# Changes to an antibody Fv directed at ErpA

Target, the bacterial iron-sulfur cluster insertion protein ErpA: MQLPPIVTPRAYERLSEIGAAEDGKALRVAVEGGGCSGFQYEIKLDEPAGDDLVLEESGEKVVVDPVSLPFLAGATIDFSDELIGARFTIDNPNASSSCGCGTSFSM

Starting Fv: VH: QVQLVQSGSELKKPGASVKVSCKASEYNFTDHFMNWVKQAPGQGFEWMGWIYPKVGKPTYAQGFTGRFVFSLDTSVSTAYLQISSLKAEDTATYYCANLNNDGISYWGQGTTVTVSS VL: DVVMTQTPPSLPVNPGEPASISCRSSQSPVDEYIIVHHHWYLQKPGQSPQLLIYKASNRASGVPDRFSGSGSGTDFTLKISWVEAEDVGVYFCSQRLGRLRTFGGGTKLEIK

The predicted pose of the binder on its target:
Amino acid sequence: MQLPPIVTPRAYERLSEIGAAEDGKALRVAVEGGGCSGFQYEIKLDEPAGDDLVLEESGEKVVVDPVSLPFLAGATIDFSDELIGARFTIDNPNASSSCGCGTSFSM
Amino acid sequence: QVQLVQSGSELKKPGASVKVSCKASEYNFTDHFMNWVKQAPGQGFEWMGWIYPKVGKPTYAQGFTGRFVFSLDTSVSTAYLQISSLKAEDTATYYCANLNNDGISYWGQGTTVTVSS
Amino acid sequence: DVVMTQTPPSLPVNPGEPASISCRSSQSPVDEYIIVHHHWYLQKPGQSPQLLIYKASNRASGVPDRFSGSGSGTDFTLKISWVEAEDVGVYFCSQRLGRLRTFGGGTKLEIK
């Protein structure tokens, strides 16, 4: 039993606007060691891998590799339309702190 | 060899409806977006939108959200464009097309719809 | 709205001479994720369009080496090193900006 991340309707809508599915791409959300708070998110367009968790809505996909998934349990993946730096964001209940727009975090 | 084969040309009166078919062969119909493109006489191309057969939900470009309906019959690998309440400005050649696939583009032969009183 | 400005609209050329067609997009990408591609198509008389160049500079399968594409940012060029009679038709540039497609107005290439 594992709580998957939640992907908001706005995040899926943005993937459609990007044209991700048409090129066979998904939004990859991964967690790596490093960054200013000890962990860092990697967010990129990528092709799904066979062992990924795949979250899907209306043909658009968000993928998480098995190593990253425990760090993202119950996290919310959204898209922010701020005037500068429109970007995908992560609200992670597993994080005790985050740096800036949520690109780095600590547990 | 991949082919997109469209239904024959149509002569219509204003206010009528038309349904253009586009039958795909020799590829996985559900894996590719089907685009519709309008070419008015002597003019360039205007992208009308697409439908993704895997999901069945169409997306329409601005200006094509009212009288235009994209649909599918996946059992026969066929996409449809329906235009209702035809106007003279709808006179054009309509293409179905696969516009994505790294160096590959497939276009139907076009269906000319002529709207004339 | 993206506007694709294509020049020249008409291009009469003698066989064996080079030809060049330019295309300019009104919009630069402003989003790091948005997928942007530029393509060139040829519509020969009485035919549907066929892909010549994809992603600015790659020749589609079966397209002769005399066709080449280049470009950066908003400016793109199709070149034909020498024109042959079979090259007659209308050339269109296109841009994909995310899910949106926009086409140039076309260049009619004709033999003088």

The site centres on ErpA residues 13 to 23, a largely helical, acid-rich stretch. Nearby lie the strand residues Leu45 and Phe88 and a loop carrying Ser58 and Gly59. HC and LC mark the antibody's heavy and light chains, each numbered sequentially. All structures and outcomes here are model predictions, plausible but untested by experiment.

## Trial 1: HC tyrosine 52 to alanine

HC Tyr52, in CDR-H2, rests against ErpA Gly59. In simulations, the variant binds far less favorably than the running best, here the starting Fv. No reliable pose emerges, perhaps because a methyl group cannot cover the loop as the ring does.

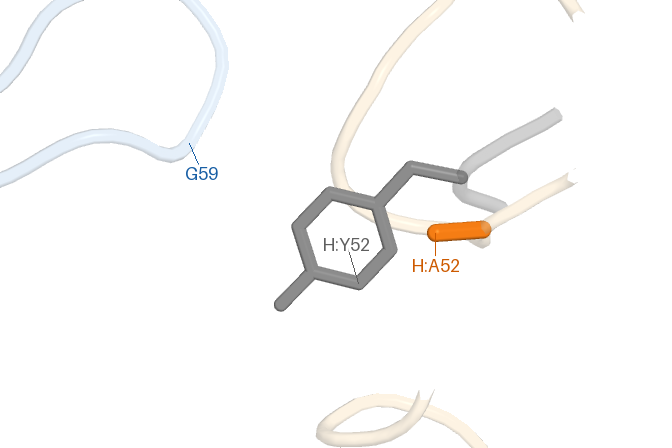
HC tyrosine 52 to alanine beside ErpA Gly59, with the old side chain gray, the new one orange and the target blue. Only one of the repeated predictions is pictured each time, with dashes for its possible hydrogen bonds; a bond that most other predictions lack is treated as absent in the text.

## Trial 2: HC isoleucine 104 to arginine

HC Ile104, in CDR-H3, has no lasting contact with ErpA. The variant behaves in the model much like the running best, which stays. Arginine makes no steady contact either, so its charge probably finds no partner.

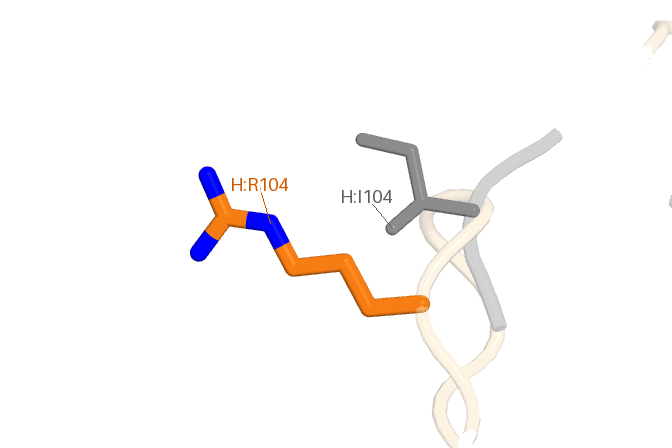
HC isoleucine 104 to arginine, with no ErpA residue close enough to draw.

## Trial 3: HC tyrosine 52 to serine

This change swaps the ring on ErpA Gly59 for a small polar side chain. Predicted binding is far worse than that of the running best, and the pose is uncertain. Together with alanine, this suggests that the position needs bulk, which a hydroxyl alone cannot replace.

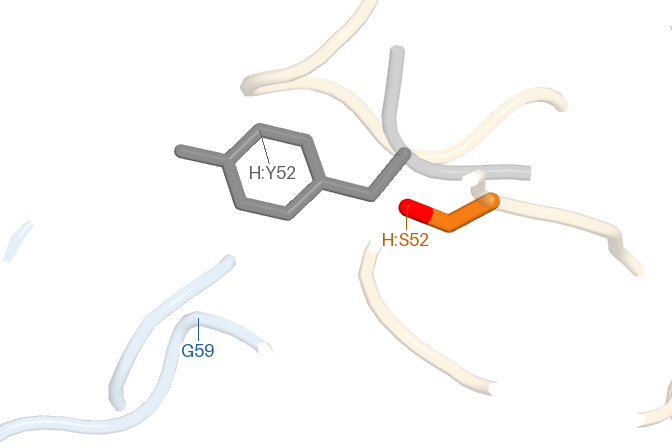
HC tyrosine 52 to serine beside ErpA Gly59.

## Trial 4: HC phenylalanine 33 to histidine and valine 55 to leucine; LC tyrosine 33 to histidine and glycine 98 to tryptophan

HC Phe33 lies against ErpA Ala21 and Glu22, HC Val55 against Ser58, and LC Tyr33 against Ile18 and Phe88. LC Gly98 grazes Glu17, Ile18 and Gly19. This sequence is predicted to bind much more loosely, with no dependable pose. Weaker nonpolar packing or crowding by tryptophan could contribute, but the changes cannot be separated.

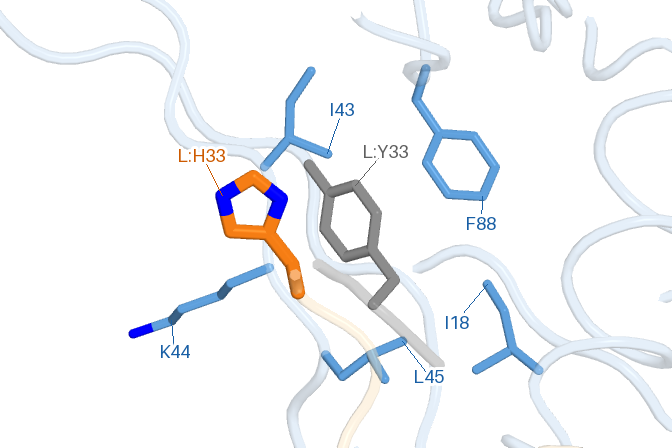
LC tyrosine 33 to histidine, laid onto the earlier pose, with ErpA Ile18, Leu45 and Phe88.

## Trial 5: LC histidine 38 to asparagine

LC His38, in CDR-L1, makes no steady target contact. Set against the running best, the variant is a stronger predicted binder and takes its place. Asparagine also stays off ErpA, but HC Trp50 now packs against Glu22. The benefit may be indirect, through how the loops settle.

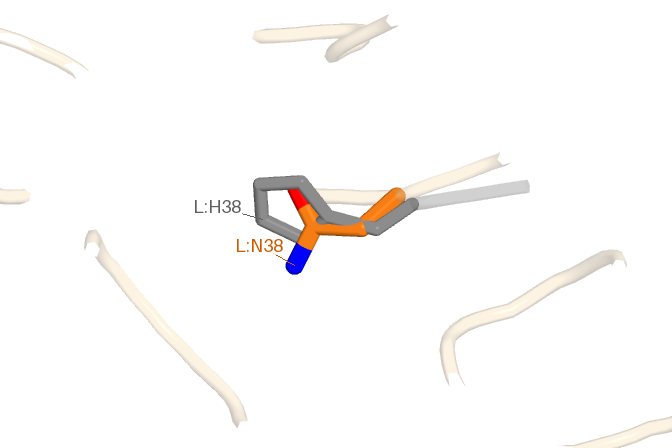
LC histidine 38 to asparagine, with no ErpA residue within drawing range.

## Trial 6: LC alanine 56 to glycine

LC Ala56, in CDR-L2, does not engage ErpA. In simulations, the variant binds about as favorably as the running best and is not kept. Glycine adds no contact, and the methyl group seems dispensable.

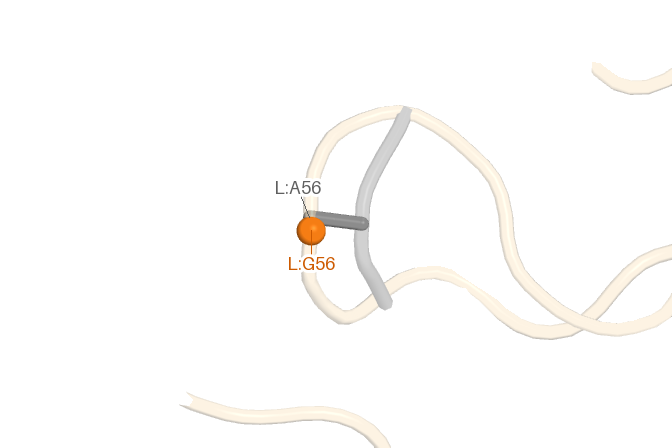
LC alanine 56 to glycine, with no ErpA residue near enough to show.

## Trial 7: LC isoleucine 34 to aspartate

LC Ile34, in CDR-L1, brushes ErpA Ile18. The variant behaves in the model as a severely compromised binder, without a trustworthy pose. A carboxylate is probably costly beside a nonpolar side chain on an already acidic surface.

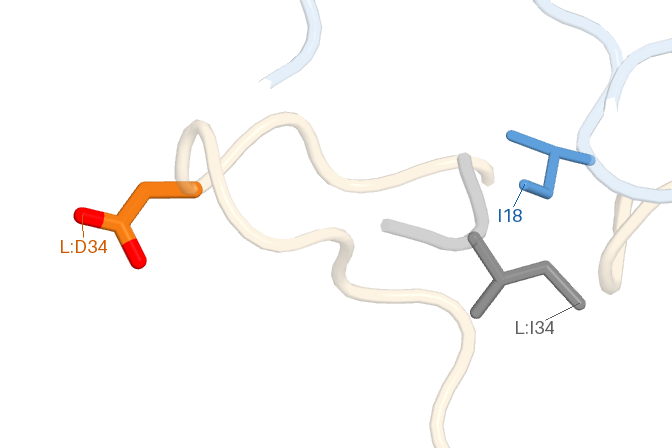
LC isoleucine 34 to aspartate, laid onto the earlier pose, beside ErpA Ile18.

## Trial 8: LC arginine 99 to proline

LC Arg99, in CDR-L3, forms a salt bridge with ErpA Glu13, a hydrogen bond to Ser16, and both packing and a backbone hydrogen bond with Glu17. Computed binding after the change is far worse. Proline only skims Ser16, Glu17 and Gly19, although HC Asn101 gains a hydrogen bond to Asp23. The likely reason is that proline has neither a positive charge nor a backbone NH.

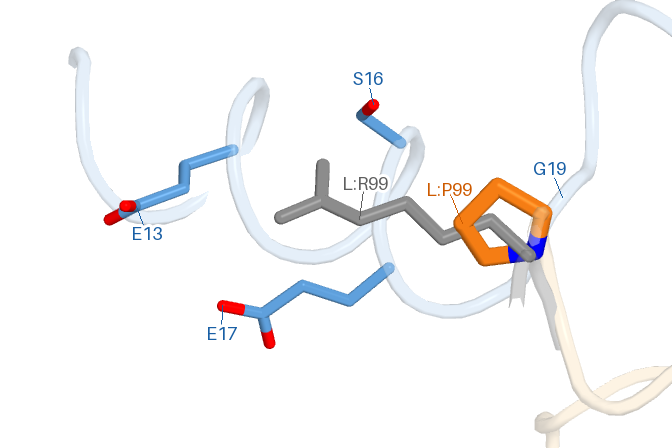
LC arginine 99 to proline with ErpA Glu13, Ser16, Glu17 and Gly19.

## Trial 9: LC glycine 98 to tyrosine

LC Gly98, in CDR-L3, lightly touches ErpA Glu17, Ile18 and Gly19. The sequence containing tyrosine is expected to bind far more loosely. The new side chain hydrogen-bonds to Arg14 and packs against Arg14, Glu17 and Ile18, while HC Asn35 and Asn101 gain hydrogen bonds to Glu22 and Asp23. However, LC Tyr33 loses its packing on Ile18, and LC Ile35 on Asp23 and Leu45. The ring may fit poorly where the loop runs so close to ErpA.

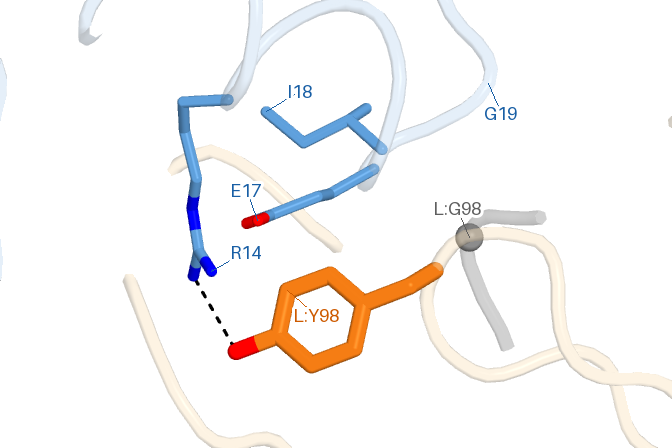
LC glycine 98 to tyrosine with ErpA Arg14, Glu17, Ile18 and Gly19.

## Trial 10: LC tyrosine 33 to methionine

LC Tyr33, in CDR-L1, now packs against ErpA Ile18, Ile43, Leu45 and Phe88 and hydrogen-bonds to the Ile43 backbone. The variant is a stronger predicted binder and becomes the running best. Methionine lies against Lys44, Leu45 and Phe88, and HC Asn101 gains a hydrogen bond to Asp23. A flexible nonpolar chain may fit this patch well enough to outweigh the hydrogen bond that tyrosine made.

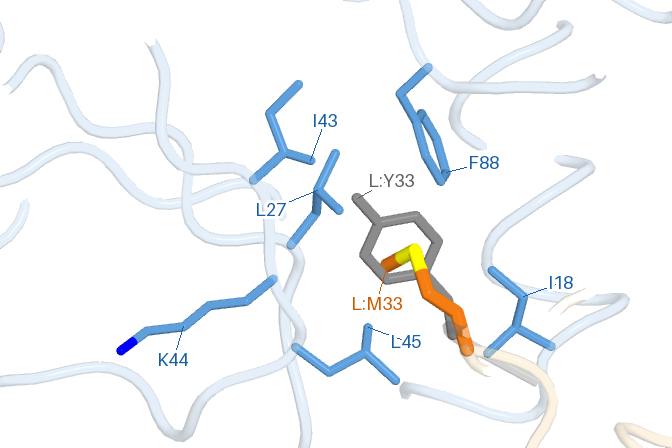
LC tyrosine 33 to methionine among ErpA Ile18, Ile43, Lys44, Leu45 and Phe88.

## Trial 11: HC leucine 99 to isoleucine; LC aspartate 31 to leucine, histidine 37 to serine and arginine 101 to glycine

HC Leu99 grazes ErpA Glu22. LC Asp31 and Arg101 form salt bridges with Arg14 and Glu22 respectively, and LC His37 hydrogen-bonds to Asp23. In simulations, the variant binds far less favorably and has no convincing pose. Removing these polar partners together is the probable cause, with each one's share unknown.

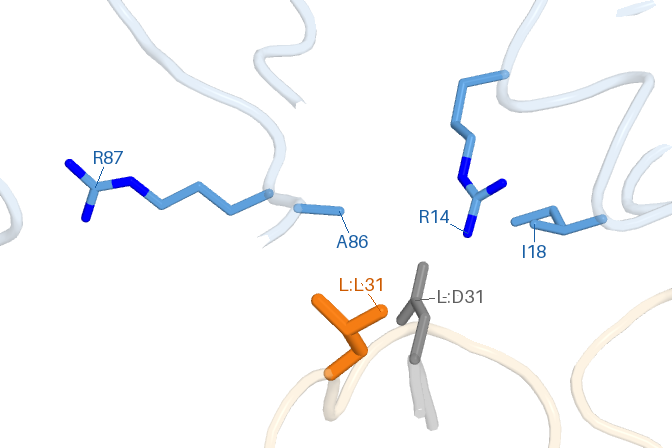
LC aspartate 31 to leucine with ErpA Arg14, Ile18, Ala86 and Arg87.

## Trial 12: HC valine 55 to aspartate, proline 58 to leucine and serine 105 to glycine; LC valine 30 to leucine

Only HC Val55, in CDR-H2, holds a steady contact, against ErpA Ser58. The variant behaves in the model as an improved binder, and all four changes carry forward. HC Asp55 keeps that packing and adds a hydrogen bond to Ser58, while the other new residues stay off the target. HC Tyr52 and Lys57 also reach Ser58, and Lys57 pairs with Glu13, though LC Arg96 stops packing against Glu22. Closer CDR-H2 engagement may explain the gain, which belongs to the set as a whole.

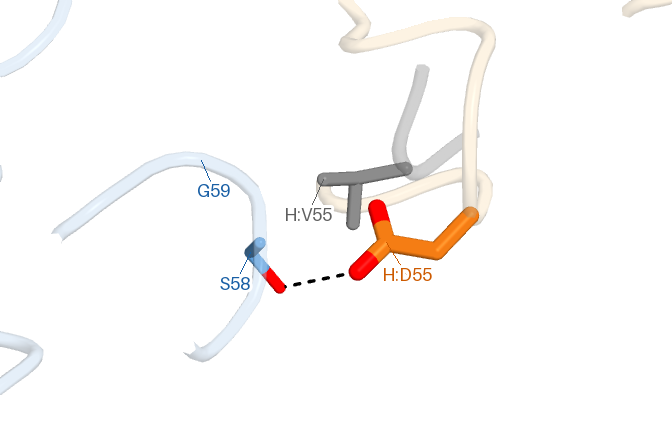
HC valine 55 to aspartate beside ErpA Ser58 and Gly59.

## Trial 13: LC isoleucine 34 to valine

LC Ile34 now packs against ErpA Ile18. Predicted binding after the change is on par with that of the running best, so isoleucine stays. Valine only brushes Arg14 and Ile18. Given the aspartate result, nonpolar character seems to matter more than exact size.

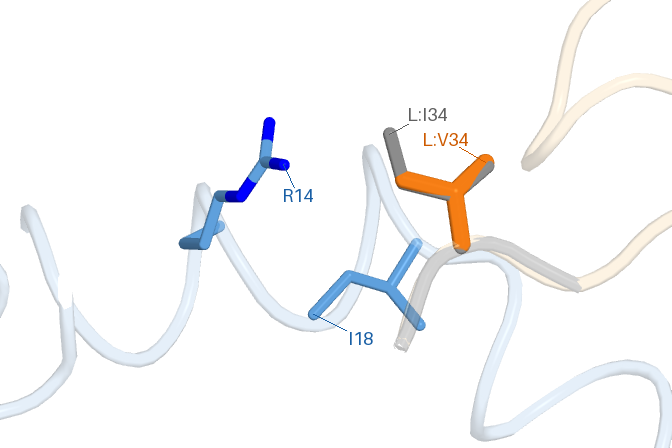
LC isoleucine 34 to valine beside ErpA Arg14 and Ile18.

## Trial 14: LC arginine 96 to isoleucine

LC Arg96, in CDR-L3, forms salt bridges with ErpA Glu22 and Asp23 and hydrogen-bonds to the Gly19 backbone. This sequence is expected to bind more loosely. Isoleucine holds no steady contact. LC Lys55 picks up Asp23 and LC Met33 trades Lys44 for Ile18, apparently without making up for the lost arginine.

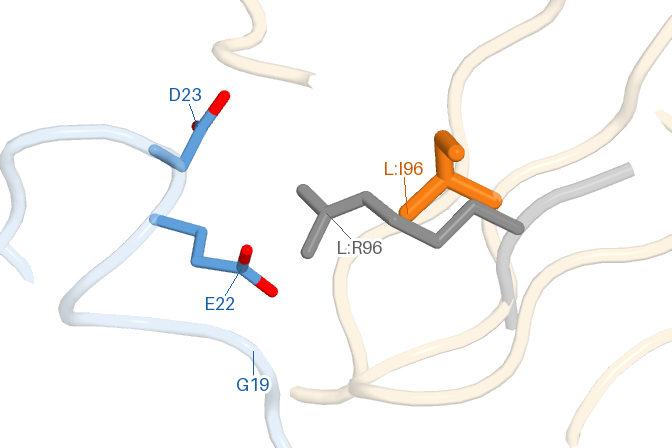
LC arginine 96 to isoleucine with ErpA Gly19, Glu22 and Asp23.

## Trial 15: LC glycine 98 to tyrosine

In the current running best, LC Gly98 skims ErpA Glu17, Ile18, Gly19 and Glu22. Set against it, the variant is a much weaker predicted binder. Tyrosine packs only against Glu17, and HC Lys54 gains a salt bridge with Glu56. Similar losses on two backgrounds suggest that the loop needs glycine's smallness or backbone freedom.

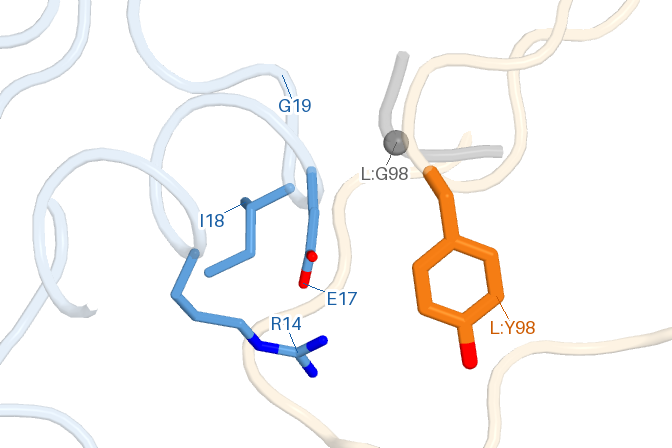
LC glycine 98 to tyrosine with ErpA Arg14, Glu17, Ile18 and Gly19.

## The final design and what ErpA wants

The overall best design comes from trial 12: VH: QVQLVQSGSELKKPGASVKVSCKASEYNFTDHFMNWVKQAPGQGFEWMGWIYPKDGKLTYAQGFTGRFVFSLDTSVSTAYLQISSLKAEDTATYYCANLNNDGIGYWGQGTTVTVSS VL: DVVMTQTPPSLPVNPGEPASISCRSSQSPLDEMIIVHNHWYLQKPGQSPQLLIYKASNRASGVPDRFSGSGSGTDFTLKISWVEAEDVGVYFCSQRLGRLRTFGGGTKLEIK

It carries HC Asp55, Leu58 and Gly105 with LC Leu30, Met33 and Asn38. It is predicted to bind far better than the starting Fv, through a confidently modelled interface.

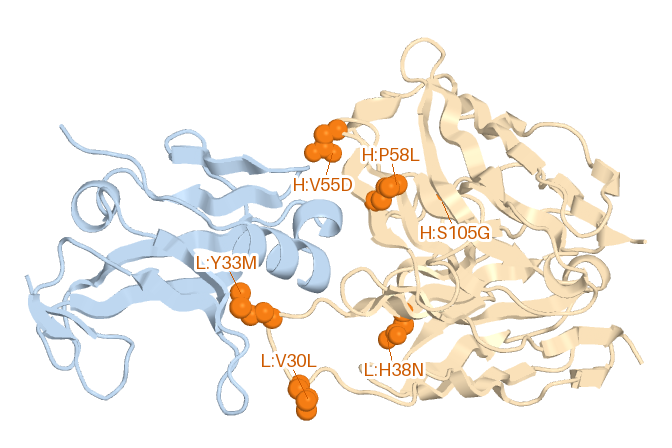
The final complex, with ErpA pale blue, the Fv pale orange and the side chains that differ from the start as orange spheres.

The predictions favor positive charge facing ErpA's acidic stretch: LC Arg96 at Glu22 and Asp23, and LC Arg99 at Glu13, with its backbone bonded to Glu17. LC Arg101, His37 and Asp31 supply further partners for Glu22, Asp23 and Arg14, though they are tested only as a group.

Against ErpA Ile18, Leu45 and Phe88, the model prefers nonpolar side chains: methionine at LC 33 and isoleucine or valine at LC 34, alongside LC Ile35. At the Ser58 and Gly59 loop it favors the ring of HC Tyr52, and the best combination includes a hydrogen-bonding aspartate at HC 55. Away from the contact surface, it favors asparagine over histidine at LC 38.

The predictions argue against small residues at HC 52, aspartate at LC 34, replacing the arginines at LC 96 and 99, and a large ring in place of LC Gly98, even when that ring adds contacts.